Interviewer: The binder covers a mostly helical surface of mixed nonpolar and charged side chains. It belongs to an RNA polymerase sigma factor 70 region 4 type 2 domain-containing protein from Clostridia.

The target sequence is: MKGGKNLEDHNIVDLYWFRDENAISETDKKYGSYCNTIANNILYNIEDSKECVNDTYLKTWNSIPPTRPKILKAFLGKITRNLALNIYKSKNCQKRKGEVPLVLDELKECIPSQNDIDTEMEEKYLTKYINEFLKSLPREKRIIIVQRYWYLYSIKDIAEKNNLSQSNVKMTLSRFRTKLKEFLEERGQYI

The 94-residue starting minibinder is: MTVESVKRFLRNFREQVSPMVGDEDREEFDMLFEAVENAETLEELVEVQREILVLLDFIFERDKGFSLLEGAIVFKGLLFIARVVEEVERRRRQ

Here is the predicted structure of the unmutated complex.
């Protein structure tokens, strides 16, 4: 009887309504591989995918009742996908949050030292000047700048992506900051 | 540099970056800028600005980047945050 035959979906949903904990085991038996595939296609990590699938079952347990999904597979897939995307976003945000202070420290050197002279470098002119300066760079240098200051990649990741040493990447970024500071200082006086 | 002057910059920045933000991110975007309006110190503004940058970076990566001009707008925001951080640190040294 319990050999491997899956329950019909409406019977699985009934177990959730009856608060029968076998609902979770029957859901996993029938749909565990499906949910794990969804999670792993987003997370690419076996342990994170397992945790995501377990969280899918907990969320389903807390949603049924009062929900009675018309298509249980679609219901589970949507929950699994949303949870996996939230985990992915959280990990990427946490990684980026770690880089923001480092990037800000680097950029302090770019700020024109002119609290008295400045400067109201009007923000409308600043964007124009930054765009002009970036267009003036060789493409390979511009890629590194964008990776660091738009995408907030670590020095290590940038070096790997571009087949360069970390020292070379640091040098490129340092020269950029020096030249950008000089470029902005020259133009701050025209405003 | 005052709390109000930072808010004024950020209101203008909001207008410039708002077209880059789609419906799926609109609620989080609006909540972060509401936090800008509710901030009372430069330190609070620095933290909210950092969160705004993280959101915009996530959108850039998910959507496979913005134009060079759109990137320059966001980089301007990053430079401004660096100024606010330096001012906070300068005041602490006094």
């Amino acid at each position: 009887m319990k050999g491997g035959k899956n329950l019909e979906d409406h019977n699985i949903v009934d177990l959730y309504w009856f608060r029968d904990e076998n609902a979770i085991s029957e859901t996993d038996k029938k749909y565990g591989s499906y949910c794990n595939t969804i999670a792993n296609n987003i997370l690419y990590n076996i342990e994170d995918s397992k945790e995501c699938v377990n969280d899918t079952y907990l969320k389903t347990w807390n949603s049924i009742p009062p929900t009675r999904p018309k298509i249980l597979k679609a219901f589970l897939g949507k929950i699994t996908r949303n949870l996996a995307l939230n985990i992915y976003k959280s990990k990427n945000c946490q990684k980026r949050k770690g880089e923001v202070p480092l990037v800000l420290d680097e950029l302090k050197e770019c700020i024109p030292s002119q609290n008295d002279i400045d400067t109201e470098m009007e923000e409308k002119y600043l964007t124009k000047y930054i765009n002009e300066f970036l267009k003036s760079l060789p493409r390979e240098k511009r890629i590194i700048i964008v990776q660091r200051y738009w995408y907030l990649y670590s020095i290590k990741d940038i070096a790997e992506k571009n087949n360069l040493s970390q020292s070379n990447v640091k040098m490129t970024l340092s020269r950029f900051r020096t030249k950008l500071k000089e470029f902005l200082e020259e133009r701050g006086q025209y405003i | 540099m005052t709390v109000e002057s930072v808010k004024r910059f950020l209101r203008n920045f909001r207008e410039q970056v708002s077209p880059m933000v789609g419906d799926e991110d609109r609620e989080e975007f609006d909540m972060l800028f509401e936090a800008v309006e509710n901030a009372e110190t430069l330190e609070e503004l620095v933290e909210v600005q950092r969160e705004i940058l993280v959101l915009l970076d996530f959108i850039f990566e998910r959507d496979k980047g913005f134009s060079l001009l759109e990137g320059a707008i966001v980089f301007k925001g990053l430079l401004f945050i660096a100024r606010v951080v330096e001012e906070v640190e300068r005041r602490r040294r006094q």

How are its variants judged?

Designer: All structures and binding effects here are computed, and none of these binders has been made or measured. Each trial modifies the baseline, the best design so far, and is compared with it.

Interviewer: What does L68M/F75A/E86Y do in the binder's fourth helix?

Designer: It brings a large predicted loss, with no reliable placement on the target. In the baseline, binder Phe75 sits among target Leu107, Ile130, Tyr149, Trp150, Phe176 and Leu180. Alanine probably leaves that nonpolar pocket underfilled, though the other replacements may contribute.

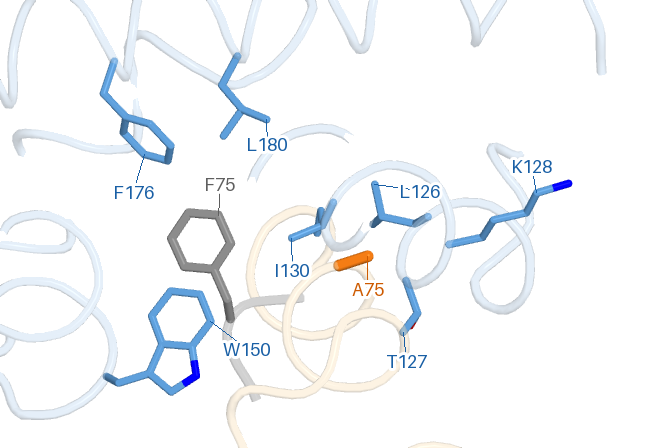
F75A overlaid on the baseline pose near target Ile130, Trp150 and Phe176, with the old side chain gray, the new one orange and target residues blue. In every panel, a dashed line is a polar contact in that particular model; the text counts only contacts that most of the models share.

Interviewer: And K76S, in the same helix?

Designer: A predicted loss. Binder Lys76 forms a salt bridge with target Glu123 and a hydrogen bond with Thr127. Serine keeps the hydrogen bond but is short and uncharged, so the missing charge pair may be the cost.

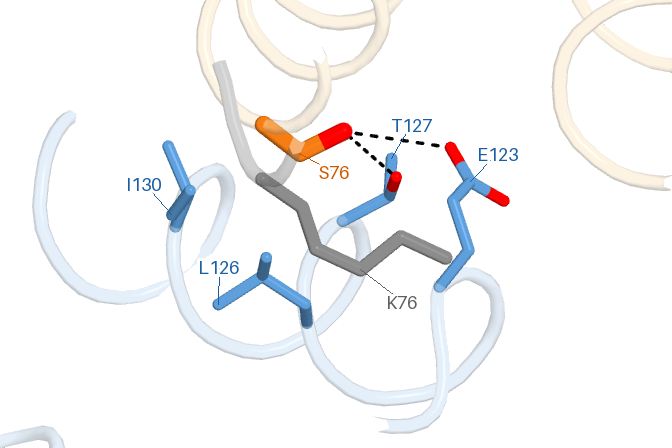
K76S beside target Glu123, Leu126 and Thr127.

Interviewer: What about R90Q, near the binder's end?

Designer: Predicted binding is about the same. Neither side chain holds a steady contact with the target, and the baseline keeps arginine.

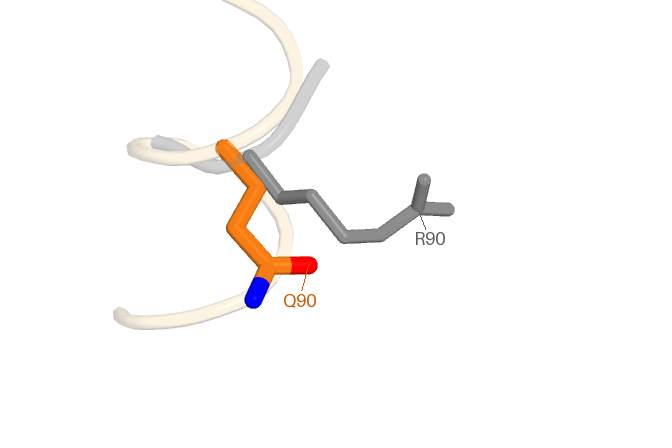
R90Q with the old binder overlaid on the new pose and no target residue close enough to draw.

Interviewer: How does N12G fare in the first helix?

Designer: It is essentially neutral in the prediction. Binder Asn12 touches and hydrogen-bonds to target Glu123, while glycine does neither, suggesting that this contact adds little.

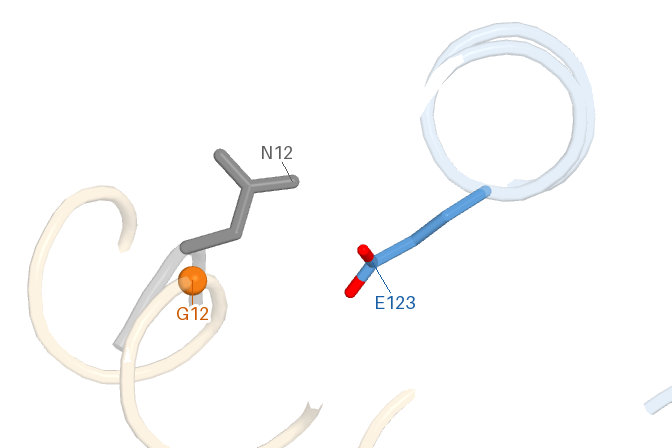
N12G beside target Glu123.

Interviewer: What comes of F60I/L78F/V85M?

Designer: The result is a predicted loss. Binder Leu78 rests against target Val103, Leu104, Leu107 and Tyr149, whereas phenylalanine meets Leu152 instead, perhaps because the ring fits that hollow poorly. Binder position 60 also trades target Trp150 for Tyr151, and the new methionine reaches Leu104, so the cause is not isolated.

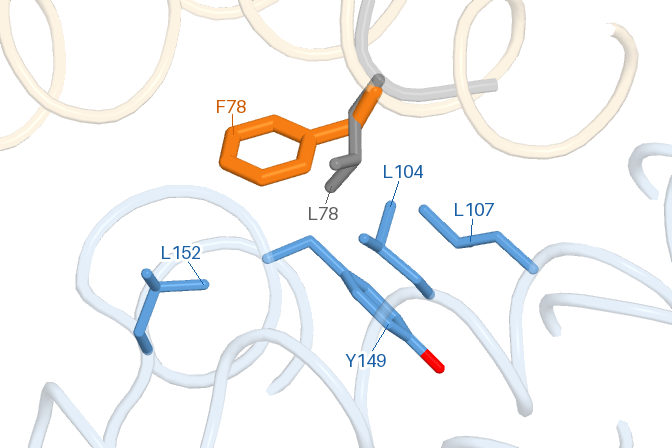
L78F near target Leu104, Tyr149 and Leu152, with the old binder overlaid on the new pose.

Interviewer: And F60Y/L69K/F75D?

Designer: A large predicted loss, leaving no dependable pose. Burying a charged aspartate in the nonpolar pocket around binder Phe75 is a likely penalty, although it cannot be separated from the other replacements.

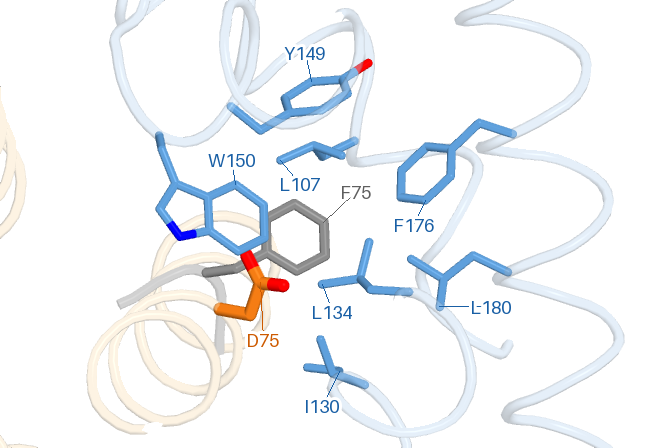
F75D overlaid on the baseline pose among target Ile130, Trp150 and Phe176.

Interviewer: How about A72T/K76Q/L78A?

Designer: This gives a predicted loss, and the binder shifts. Its Thr72 touches target Leu134 in place of Ile130, its Gln76 lacks the salt bridge to Glu123, and its Ala78 only grazes Leu104 and Leu107. Lost charge pairing and thinner packing could both matter.

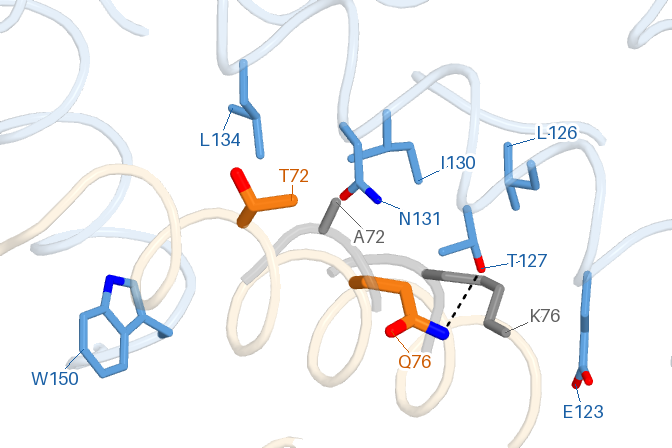
K76Q and A72T near target Glu123, Thr127, Asn131 and Leu134.

Interviewer: What happens with G71M in the fourth helix?

Designer: It yields a predicted gain and becomes the baseline. Binder Gly71 hardly reaches target Trp150. Methionine lies against Val146 and Trp150 and adds a backbone hydrogen bond to the latter, so covering this nonpolar patch plausibly helps. Elsewhere, binder Glu51 gains a salt bridge with target Lys97.

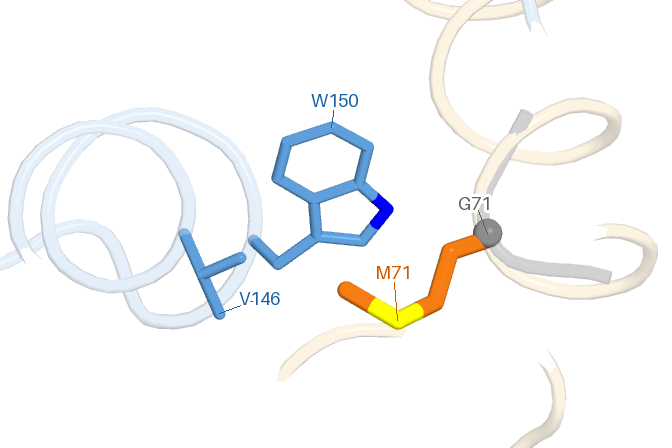
G71M beside target Val146 and Trp150.

Interviewer: With Met71 carried forward, what does L53H/R62L/L78V do?

Designer: The predicted loss is large, and no trustworthy pose emerges. Valine may be too short for the hollow that binder Leu78 fills. However, the trial also replaces binder Arg62, which touches target Leu85, and puts a more polar histidine near target Val100 and Leu104.

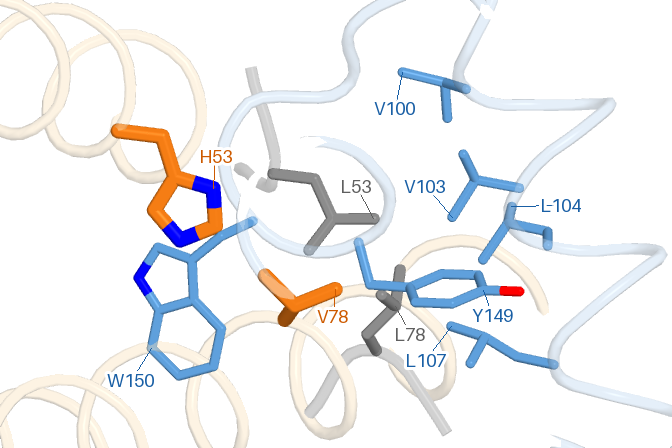
L78V and L53H near target Val100, Leu104 and Tyr149.

Interviewer: And R62F/L68Q/L78F?

Designer: Another large predicted loss, without a credible placement. The binder's Arg62 and Leu68 normally touch target Leu85 and Lys135, respectively. Every combination replacing binder Leu78 has fared worse, which suggests that leucine's shape matters, but none changes it alone.

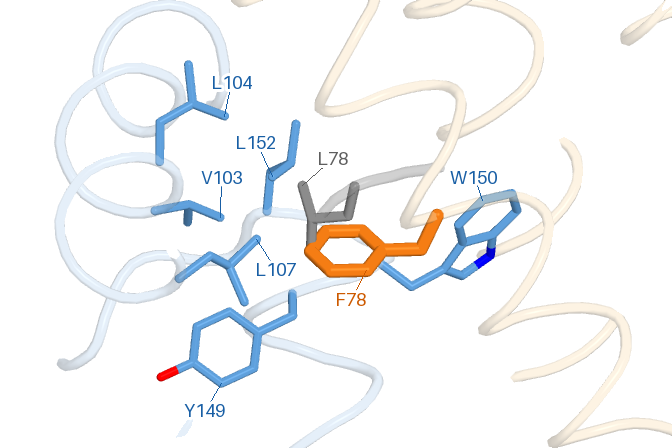
L78F among target Val103, Leu104, Leu107 and Tyr149.

Interviewer: What does F75Y do by itself?

Designer: It causes a large predicted loss. Tyrosine retains the pocket contacts except for target Trp150, so packing alone hardly explains the size. Its hydroxyl is probably costly to bury among nonpolar side chains.

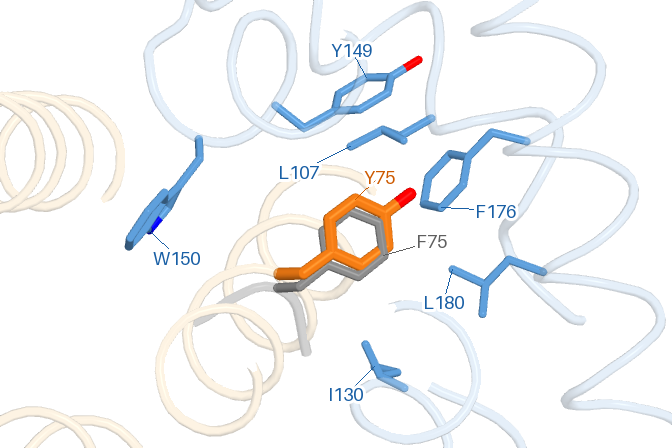
F75Y among target Tyr149, Trp150, Phe176 and Leu180.

Interviewer: How does F9Y/L69S/F75W compare?

Designer: It shows a large predicted loss, with the binder's position unresolved. Tryptophan may be too bulky for the pocket. The replacements of binder Phe9, against target Glu123, and binder Leu69, at the interface's fringe, could also contribute.

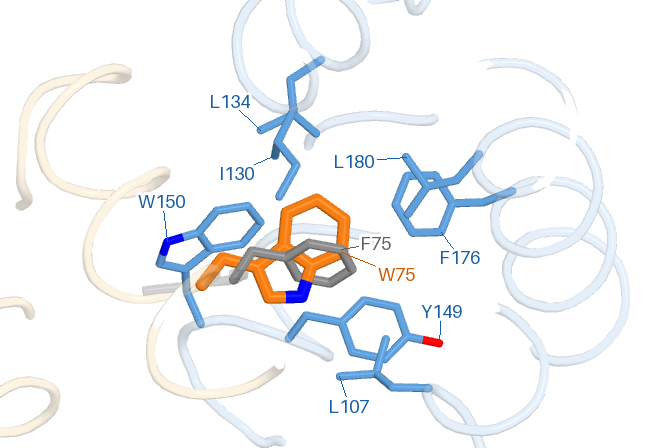
F75W among target Ile130, Leu134, Trp150 and Phe176.

Interviewer: And F75A alone?

Designer: That is enough for a large predicted loss. Alanine still touches target Ile130 and Trp150 but no longer reaches Leu107, Tyr149, Phe176 or Leu180. A methyl group apparently fills too little of the space.

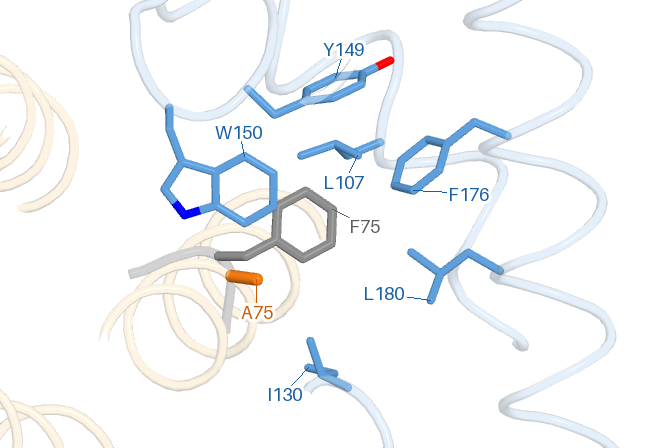
F75A among target Leu107, Ile130, Trp150 and Phe176.

Interviewer: What about F75N?

Designer: Again the predicted loss is large, and there is no reliable pose to inspect. Asparagine's amide needs hydrogen-bond partners, which this greasy pocket presumably supplies poorly.

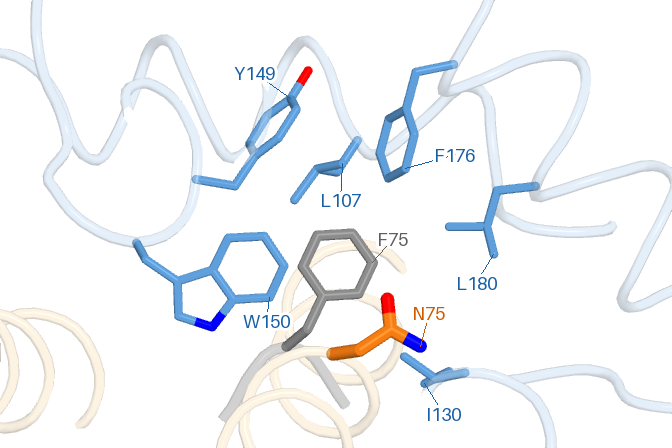
F75N overlaid on the baseline pose near target Ile130, Tyr149 and Phe176.

Interviewer: And F75L?

Designer: Predicted binding holds roughly level, and the baseline keeps phenylalanine. Of the pocket contacts, leucine retains only target Leu107 and Ile130. Suitable nonpolar bulk therefore seems to matter more than an aromatic ring or any complete set of contacts.

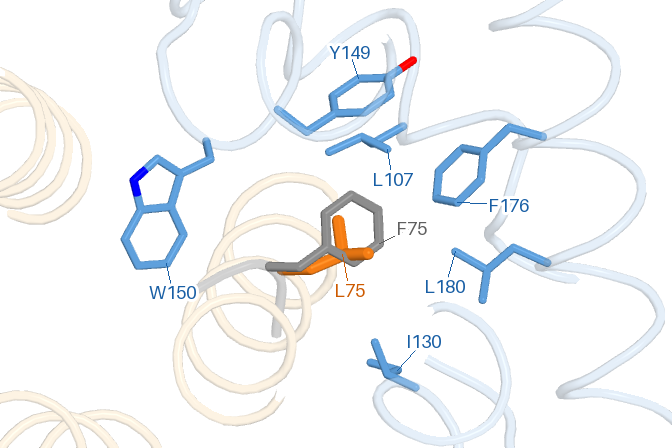
F75L among target Leu107, Ile130 and Trp150.

Interviewer: What does A72I do, one helical turn away?

Designer: It produces a large predicted loss, with no convincing placement. Binder Ala72 sits against target Ile130 and Asn131, where a bulky, branched isoleucine probably keeps the helices from approaching closely.

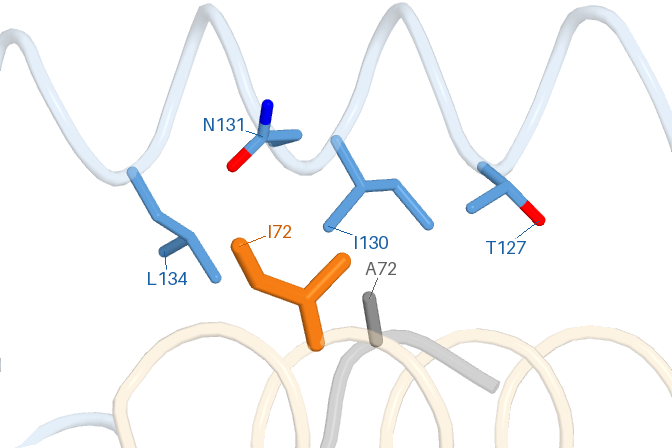
A72I near target Thr127, Ile130, Asn131 and Leu134.

Interviewer: How does L68Q/M71L/I81A fare?

Designer: It brings a predicted gain, and all three replacements are kept. Binder Gln68 still touches target Lys135 and adds hydrogen bonds to Asn131 and Arg142, which leucine's side chain cannot make. Binder Leu71 preserves the packing and backbone hydrogen bond with target Trp150, though not the Val146 contact, and binder Ala81 still meets target Leu104. The new polar bonds are a plausible cause, but no replacement can take the credit alone.

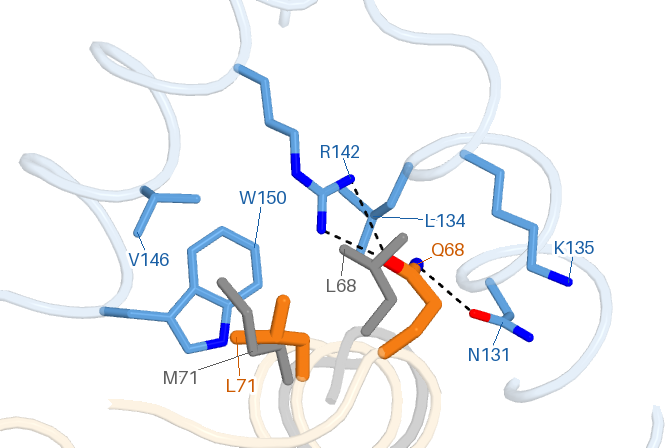
L68Q and M71L near target Asn131, Lys135, Arg142 and Trp150.

Interviewer: Which design is best overall?

Designer: That one, which differs from the start by L68Q/G71L/I81A and shows a large predicted gain over it, with a confidently modelled interface.

Its sequence is: MTVESVKRFLRNFREQVSPMVGDEDREEFDMLFEAVENAETLEELVEVQREILVLLDFIFERDKGFSQLELAIVFKGLLFAARVVEEVERRRRQ

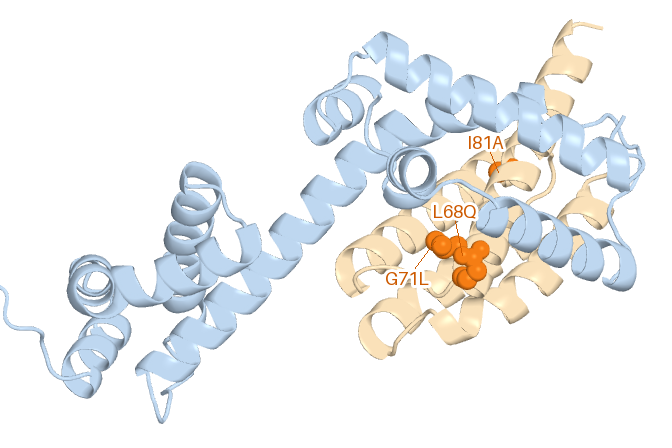
The whole final complex, with the target pale blue, the binder pale orange and side chains that differ from the start as orange spheres.

Interviewer: So what does this target want from a binder?

Designer: The predictions favor a closely fitted nonpolar face on the binder's fourth helix. Position 75 does best with phenylalanine or leucine, while alanine, asparagine and tyrosine are each costly. Aspartate and tryptophan there also fare badly, though only in combinations. Position 72 favors alanine over isoleucine, and position 71 suits methionine or leucine against target Trp150. Leucine is the safest choice at binder position 78, on the evidence of combined replacements.

Around that core, the predictions favor lysine over serine at binder position 76 and, less certainly, glutamine at 68. The third helix also retains salt bridges from binder Asp57 and Glu61 to target Arg96, although no trial probes them. Above all, the predictions favor keeping the central pocket filled, free of polar groups and uncrowded by its neighbors.